# Substitutions in a minibinder against the Myroides 23S rRNA-intervening sequence protein

The target is the 23S rRNA-intervening sequence protein from Myroides.

Target sequence: MLKKEPKKTLEAWEKAMDLVTYLYKESVVDQSSDHADLIAHIRERVLKIPLSIELSTFENCILSDQLESTRRECALLHTCLMLAKDLGVLEEEIIDTLIERIETVNELVSGLIEEEENEWDKLLLRI

Starting binder sequence: SLERELSERSAKRVYDDVQKAVARTHAEAGGKDSPAELYAMRVDVLDQIAEAFGLSPMVYQIARDKL

Folding the sequences together gives this model.
């Protein structure tokens, strides 16, 4: 599962899994709701975050390149949650908590990206 | 396949970085390297990246084929 920076990558994955669990627990809506499609979309999108972190551990991936897709998914989910907030689909406090947890994942992932890009830059300058 | 697609993305990044490193070295030497010398430099840079980062065989081979 984890090949580069395994401890920090595991932490990011764990936080992403906690985000998924929290979102699923707090986003139960009646299937007849006008907003059920938005919630379903949000649920599908949040799953991509821990999955993309897991993909970054594959030996044929460059960690930082794959984690950029994790950052993109965090940004897309953030936008979906702002829409859910504006439409009143979920309690504002739940949305605010979700956004805070997305930022935590994004910060961990950004740190991993910076560390690996610095190592790439060091190598390429030495060559 | 997913494995092939991931490898192609990674190899593209590797190939681009090899080209940049070699282009920088060529310019610093006054642009005097022959085509054969440039090719040898690209292979050497690729091999150093492969060793330092542990490139998978598929990623390496795709990047190597592009040189």
């Amino acid at each position: 599962m984890l090949k580069k920076e395994p401890k920090k990558t595991l932490e990011a994955w764990e936080k992403a899994m906690d985000l998924v669990t929290y979102l699923y627990k707090e986003s139960v809506v009646d299937q007849s709701s006008d907003h059920a499609d938005l919630i379903a979309h949000i649920r599908e999108r949040v799953l991509k975050i821990p999955l993309s972190i897991e993909l970054s551990t594959f030996e044929n991936c460059i960690l930082s390149d794959q984690l950029e897709s994790t950052r993109r998914e965090c940004a897309l989910l953030h936008t979906c949650l702002m829409l859910a907030k504006d439409l009143g689909v979920l309690e504002e406090e739940i949305i605010d908590t979700l956004i805070e947890r997305i930022e935590t994942v994004n910060e961990l992932v950004s740190g991993l990206i910076e560390e690996e890009e610095n190592e790439w830059d060091k190598l390429l300058l030495r060559i | 396949s997913l494995e092939r697609e991931l490898s192609e993305r990674s190899a593209k990044r590797v190939y681009d970085d090899v080209q940049k490193a070699v282009a920088r070295t060529h310019a610093e030497a006054g642009g005097k390297d022959s085509p054969a010398e440039l090719y040898a430099m690209r292979v050497d840079v690729l091999d150093q990246i492969a060793e330092a980062f542990g490139l998978s065989p598929m990623v390496y081979q795709i990047a190597r084929d592009k040189l």

All structures and effects on binding described here are computed rather than measured.

1. Leu6Pro is computed to bind the target more weakly than the starting design, which remains the running best. Leu6, in binder helix 1, rests against target Cys61, whereas the proline mutant cannot be placed on the target with confidence. Proline lacks the backbone NH that a helix uses for hydrogen bonding, so it may distort this segment.

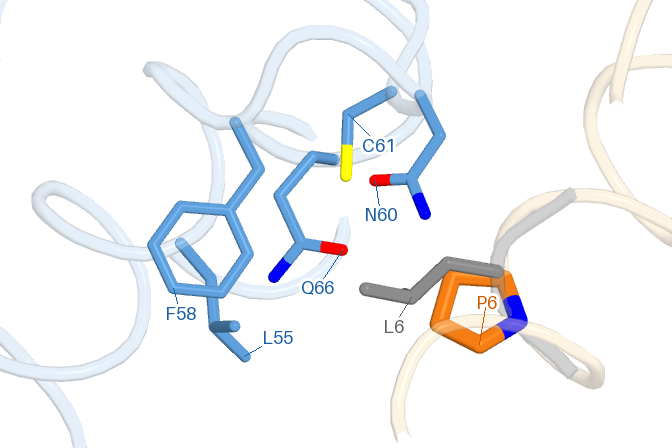
Leu6Pro overlaid on the earlier design's pose, with the old side chain in gray, the new one in orange, and target Leu55, Phe58, Asn60, Cys61 and Gln66 in blue. These views use one predicted model apiece and draw its polar contacts as dashes; a bond that most other predictions lack is treated as absent in the text.

2. Thr25Gln leaves the binder with a tighter predicted hold on the target. Both threonine and glutamine at this helix 1 position only graze target Ile127, so the direct contact does not explain the gain. The benefit may be indirect: binder Arg24 gains a hydrogen bond to the backbone of target Ile127, and the backbones of binder Gly54 and target Met1 pair up. Gln25 is carried forward.

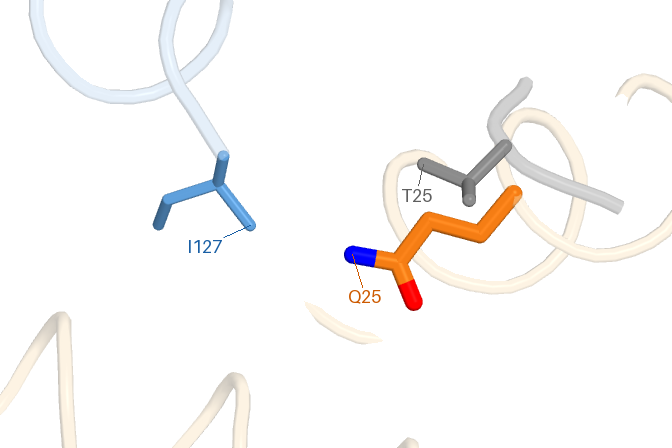
Thr25Gln with target Ile127.

3. Leu6Tyr, in binder helix 1, strongly disfavors binding in the model. In the running best, Leu6 lies against target Phe58 and Cys61, but the tyrosine mutant has no reliable bound arrangement. The larger, more rigid side chain may not fit where leucine does. Leu6 stays.

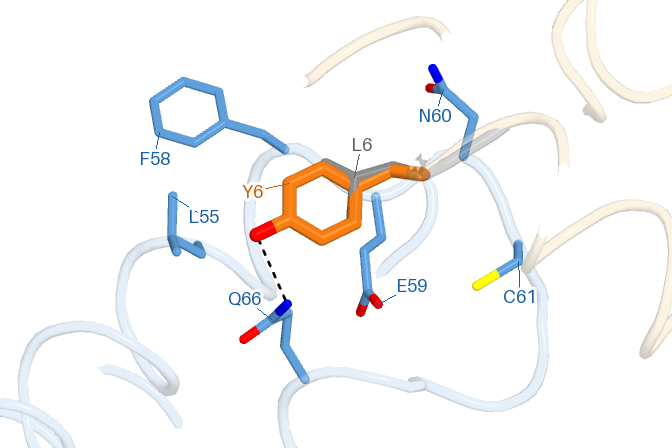
Leu6Tyr with target residues including Phe58, Asn60 and Cys61.

4. With Ser10Gln, predicted binding goes down. Ser10, in binder helix 1, hydrogen-bonds to the backbone of target Asn60 and Ile62 and sits against the latter. The mutant's placement is too uncertain to assign contacts, but glutamine is plausibly too long for such a close approach to the target loop. Ser10 is retained.

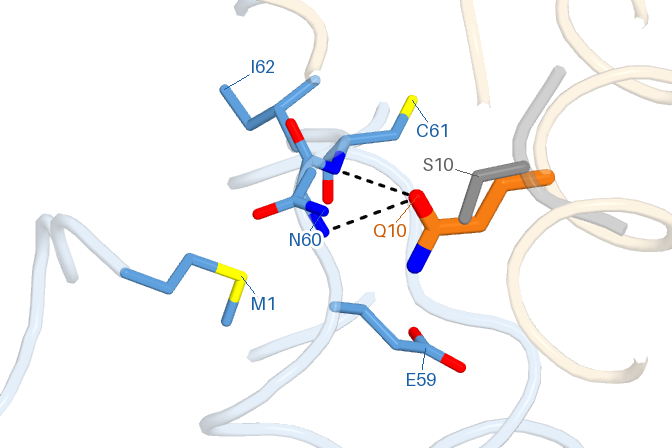
Ser10Gln with target Met1, Glu59, Asn60, Cys61 and Ile62.

5. Per the model, Phe53Met greatly enhances recognition of the target. Phe53, in binder helix 2, touches target Leu2, Trp120 and Leu123. Methionine keeps the contacts with Trp120 and Leu123, and its backbone now hydrogen-bonds to that of target Leu2. Its flexible side chain may cover the hydrophobic surface while letting the main chains align. Met53 joins Gln25 in the running best.

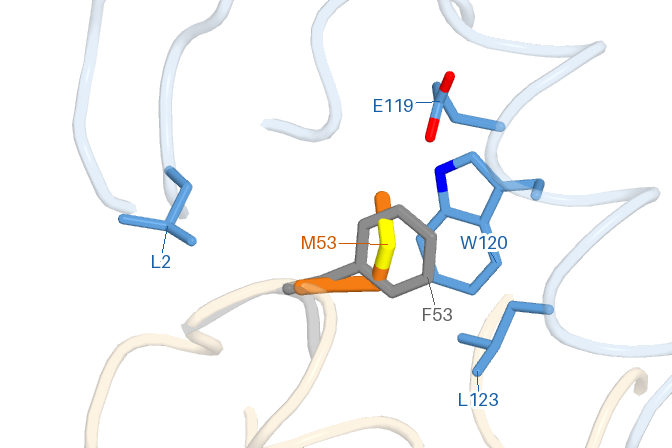
Phe53Met with target Leu2, Glu119, Trp120 and Leu123.

6. Ser7Glu hurts predicted binding severely. Ser7, in binder helix 1, hydrogen-bonds to target Asn60, whereas glutamate only leans against it. Binder Ser56 also loses contact with target Glu59, although binder Leu2 now reaches target Leu55. A long, charged side chain is probably hard to accommodate so near the target loop. The substitution is dropped.

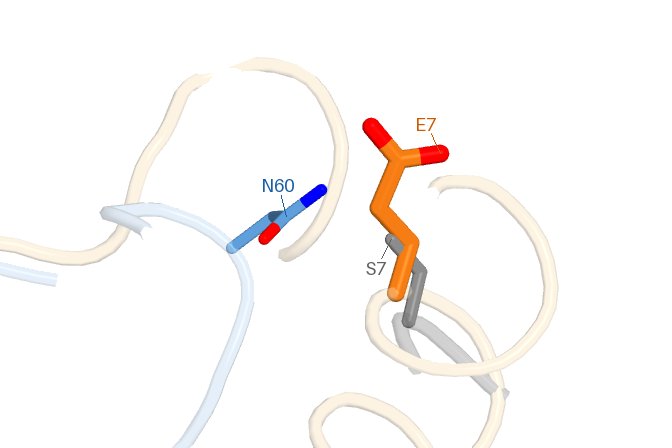
Ser7Glu with target Asn60.

7. Much weaker binding is computed for Val59Ala. Val59, in binder helix 3, sits against target Asn60, while the shorter alanine makes no lasting contact with the target. Binder Leu6 and Ser56 come to touch that asparagine, but binder Ser7 loses its hydrogen bond to it. The bulk of valine appears to help seat the target loop, and Val59 is kept.

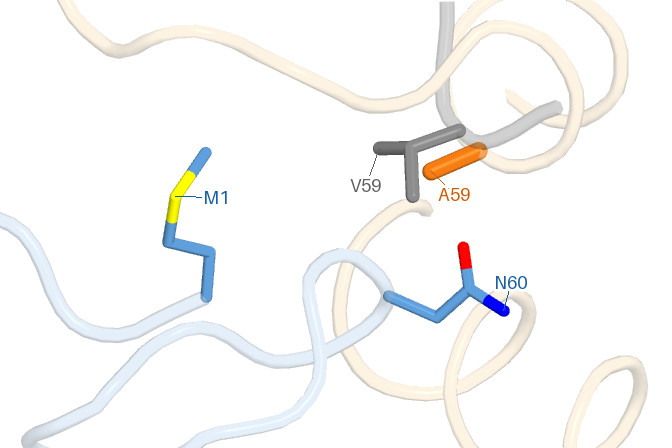
Val59Ala with target Met1 and Asn60.

8. Ala52Arg leaves the modelled hold on the target looser than that of the running best. Both side chains at this position in binder helix 2 touch target Leu123, but arginine also brings a positive charge close to target Arg126. Repulsion between them is the likely cost, and Ala52 stays.

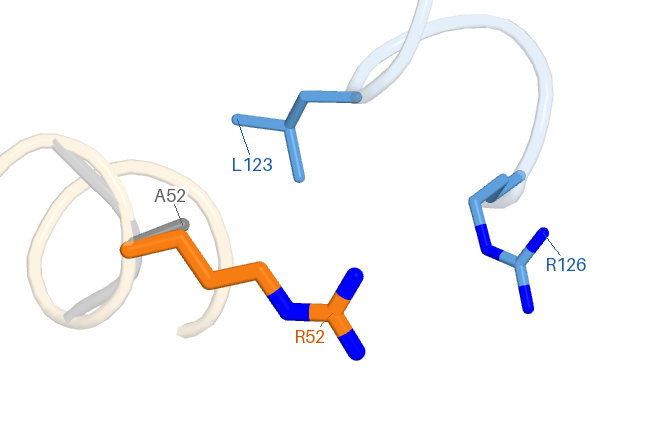
Ala52Arg with target Leu123 and Arg126.

9. Asp17Tyr, in binder helix 1, is predicted to disfavor binding. Aspartate contacts target Leu124, and tyrosine reaches target Trp120 as well. However, binder Arg13 loses that tryptophan while gaining a hydrogen bond to target Ser64, and binder Ile49 loses target Leu123 and Leu124. The ring seems to make its new contact at the expense of its neighbors. Asp17 is retained.

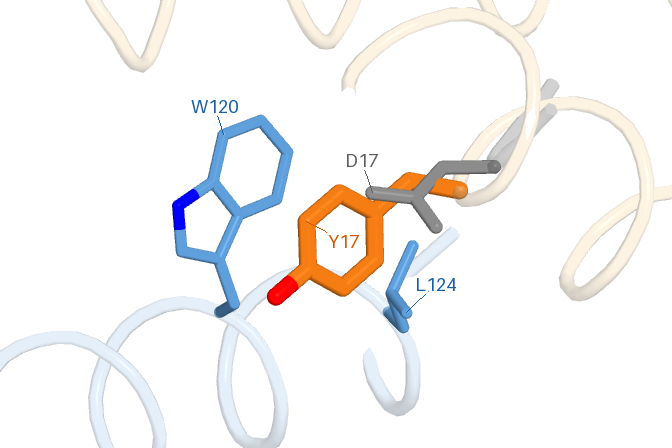
Asp17Tyr with target Trp120 and Leu124.

10. With Ser7Ala, predicted binding goes up. The serine hydrogen bond to target Asn60 gives way to simple contact, while binder Met58 gains contact with the same asparagine and binder Leu2 with target Leu55. Alanine is small and favors helices, so it may allow a closer fit that outweighs the lost bond. Ala7 is carried forward with Gln25 and Met53.

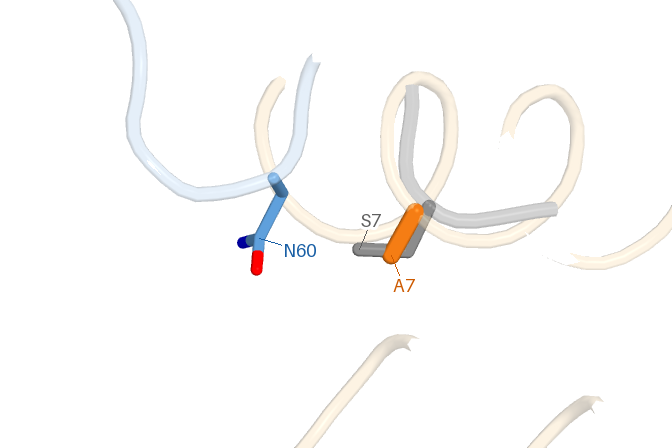
Ser7Ala with target Asn60.

11. Per the model, Met53Leu greatly impairs recognition of the target. Leucine touches target Leu2, Trp120 and Leu123 but, like the earlier phenylalanine, lacks the backbone hydrogen bond to target Leu2. Among other shifts, binder Ile49 trades target Trp120 for Ile127. Hydrophobicity alone seems insufficient here, and the unbranched shape of methionine may be what permits the backbone pairing. Met53 stays.

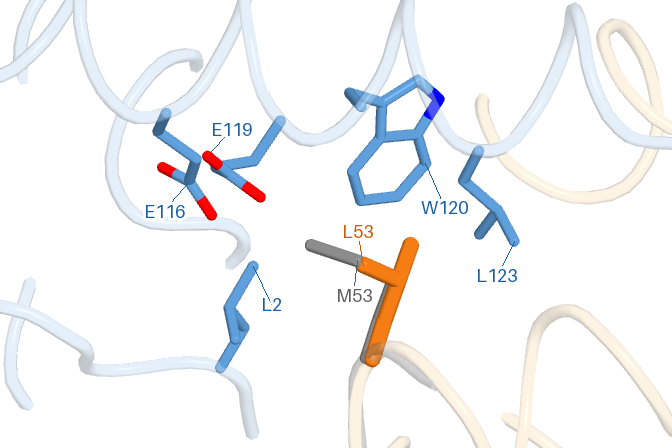
Met53Leu with target Leu2, Glu116, Glu119, Trp120 and Leu123.

12. Leu55Tyr hurts computed binding badly. Binder Leu55, in the loop after helix 2, lies against target Met1, whereas tyrosine meets target Ile62 instead. Binder Val14, Asp17 and Ala21 gain contacts, but binder Arg13 loses its salt bridge to target Glu117 and its contact with target Trp120. The ring may shift the interface away from these more useful interactions. The leucine is kept.

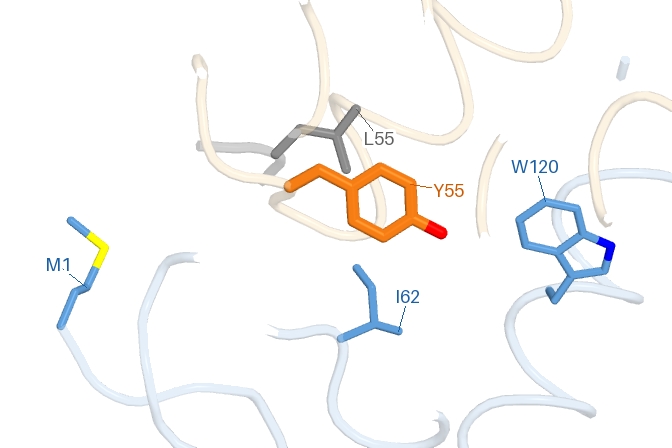
Leu55Tyr with target Met1, Ile62 and Trp120.

13. Weaker binding is computed for Glu3Trp. Glu3, early in binder helix 1, hydrogen-bonds to target Asn60. Tryptophan spreads over target Phe58, Glu59 and Asn60, with a backbone hydrogen bond to the last. Binder Leu2 and Met58 lose their target contacts, however, and the backbone bond between binder Met53 and target Leu2 disappears. These losses probably outweigh the added surface, and Glu3 stays.

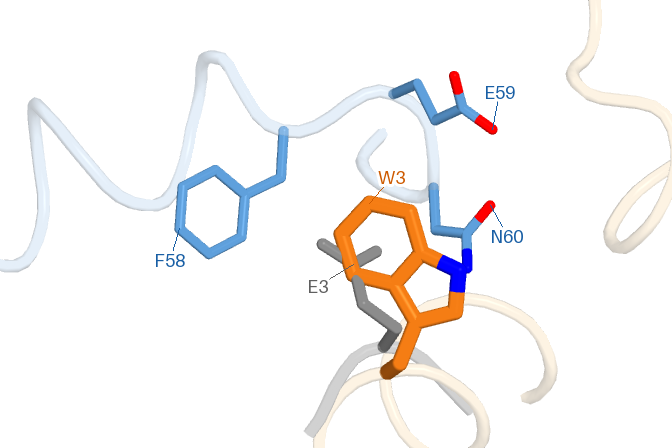
Glu3Trp with target Phe58, Glu59 and Asn60.

14. Ala29Ser leaves the predicted hold on the target about as it was. Neither residue at this position in binder helix 1 is in sustained contact with the target, so the added hydroxyl presumably has no partner there. The running best keeps Ala29.

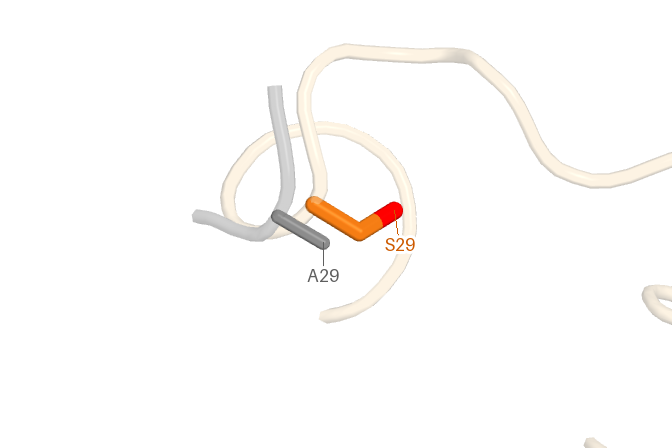
Ala29Ser, with no target residue near enough to be drawn.

15. Ala7Pro, in binder helix 1, strongly disfavors binding in the model. Proline still touches target Asn60, but binder Glu3 and Ser10 lose their hydrogen bonds to that residue. Binder Leu6 also parts from target Phe58, while binder Ser10 picks up target Cys61. Proline probably distorts the helix that positions these side chains. Ala7 is retained.

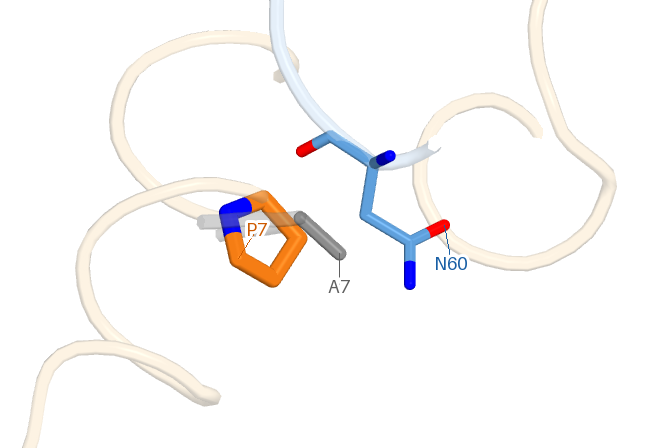
Ala7Pro with target Asn60.

16. With Ala7Asn, predicted binding goes down sharply. Asparagine touches target Asn60, as alanine does, and adds a hydrogen bond to it, while binder Arg9 gains one to target Gln66. Yet target Asn60 loses its hydrogen bonds with binder Glu3 and Ser56 and its contact with binder Met58. As with glutamate, a larger side chain here seems to disturb the surrounding fit. Ala7 stays.

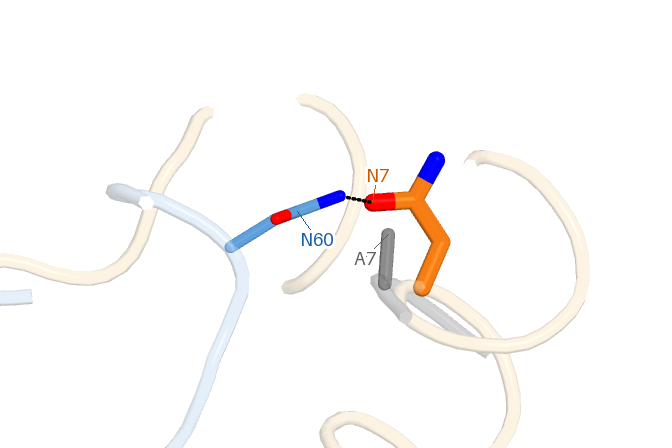
Ala7Asn with target Asn60.

17. Per the model, Ile49Phe greatly impairs recognition of the target. Ile49, in binder helix 2, nestles against target Trp120, Leu123 and Leu124, and phenylalanine extends to target Ile127 too. Although binder helix 1 gains some contacts, its Arg24 loses the hydrogen bond to the backbone of target Ile127 and its Arg13 no longer lies against target Asp65. The ring may overfill the site and displace these residues. Ile49 is kept.

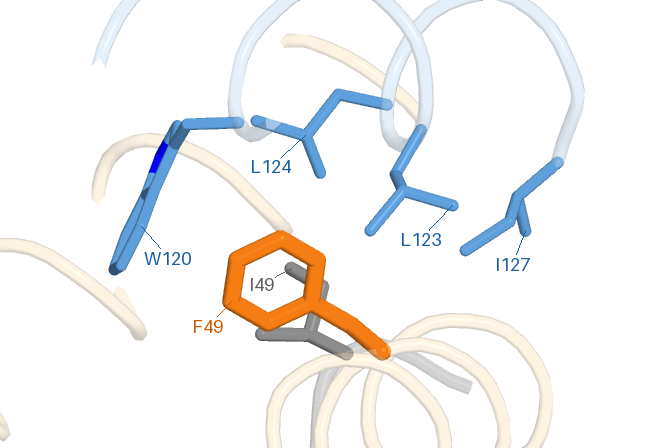
Ile49Phe with target Trp120, Leu123, Leu124 and Ile127.

18. Gln25Leu neither helps nor hurts predicted binding appreciably. Leucine makes fuller contact with target Ile127 than glutamine does, while binder Leu2 loses target Leu55. Glutamine and leucine both suit a helix better than the original threonine, which may matter more here than direct contact. Gln25 remains.

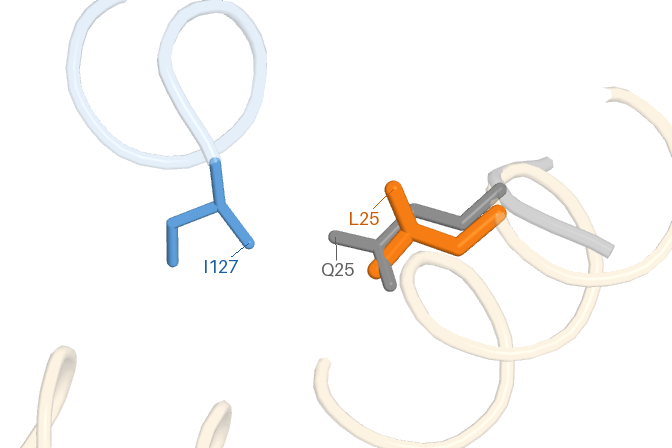
Gln25Leu with target Ile127.

The best design in the series carries Ser7Ala/Thr25Gln/Phe53Met. It is predicted to bind far better than the starting design, and its interface is modelled with confidence.

Final binder sequence: SLERELAERSAKRVYDDVQKAVARQHAEAGGKDSPAELYAMRVDVLDQIAEAMGLSPMVYQIARDKL

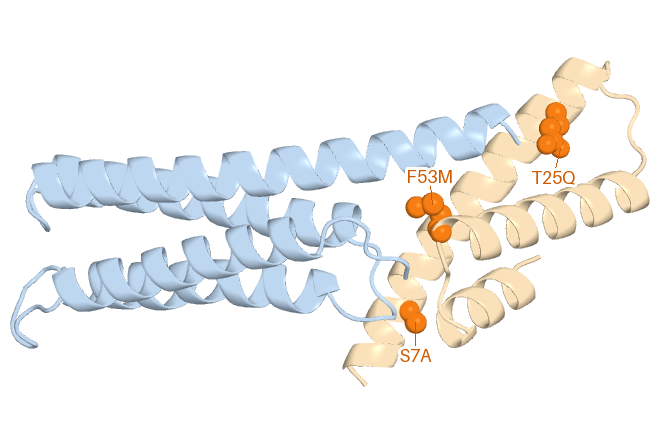
The whole final complex, with the target in pale blue, the binder in pale orange and the Ser7Ala/Thr25Gln/Phe53Met side chains as orange spheres.

The predictions favor a binder that fits closely around the target loop from Phe58 to Ile62, especially Asn60. On the binder, this calls for a small alanine at position 7, a short hydrogen-bonding serine at 10, and the aliphatic side chains of Leu6 and Val59. Binder Glu3 and Ser56 supply further hydrogen bonds to target Asn60.

Against target Trp120, Leu123 and Leu124, the predictions favor nonaromatic hydrophobic residues: isoleucine at binder position 49 and flexible methionine at 53. The backbones of binder Met53 and Gly54 pair with target Leu2 and Met1, with binder Leu55 alongside. Binder Arg13 forms salt bridges with target Asp65 and Glu117, and binder Arg24 reaches the backbone of target Leu124 and Ile127. Glutamine and leucine serve about equally at binder position 25.

The changes to avoid, according to the predictions, are proline at binder position 6 or 7, longer side chains at 7 or 10, a shorter one at 59, and positive charge near target Arg126. Aromatic rings at binder positions 3, 6, 17, 49 and 55 are also disfavored, and where they add contacts of their own, existing ones are lost elsewhere.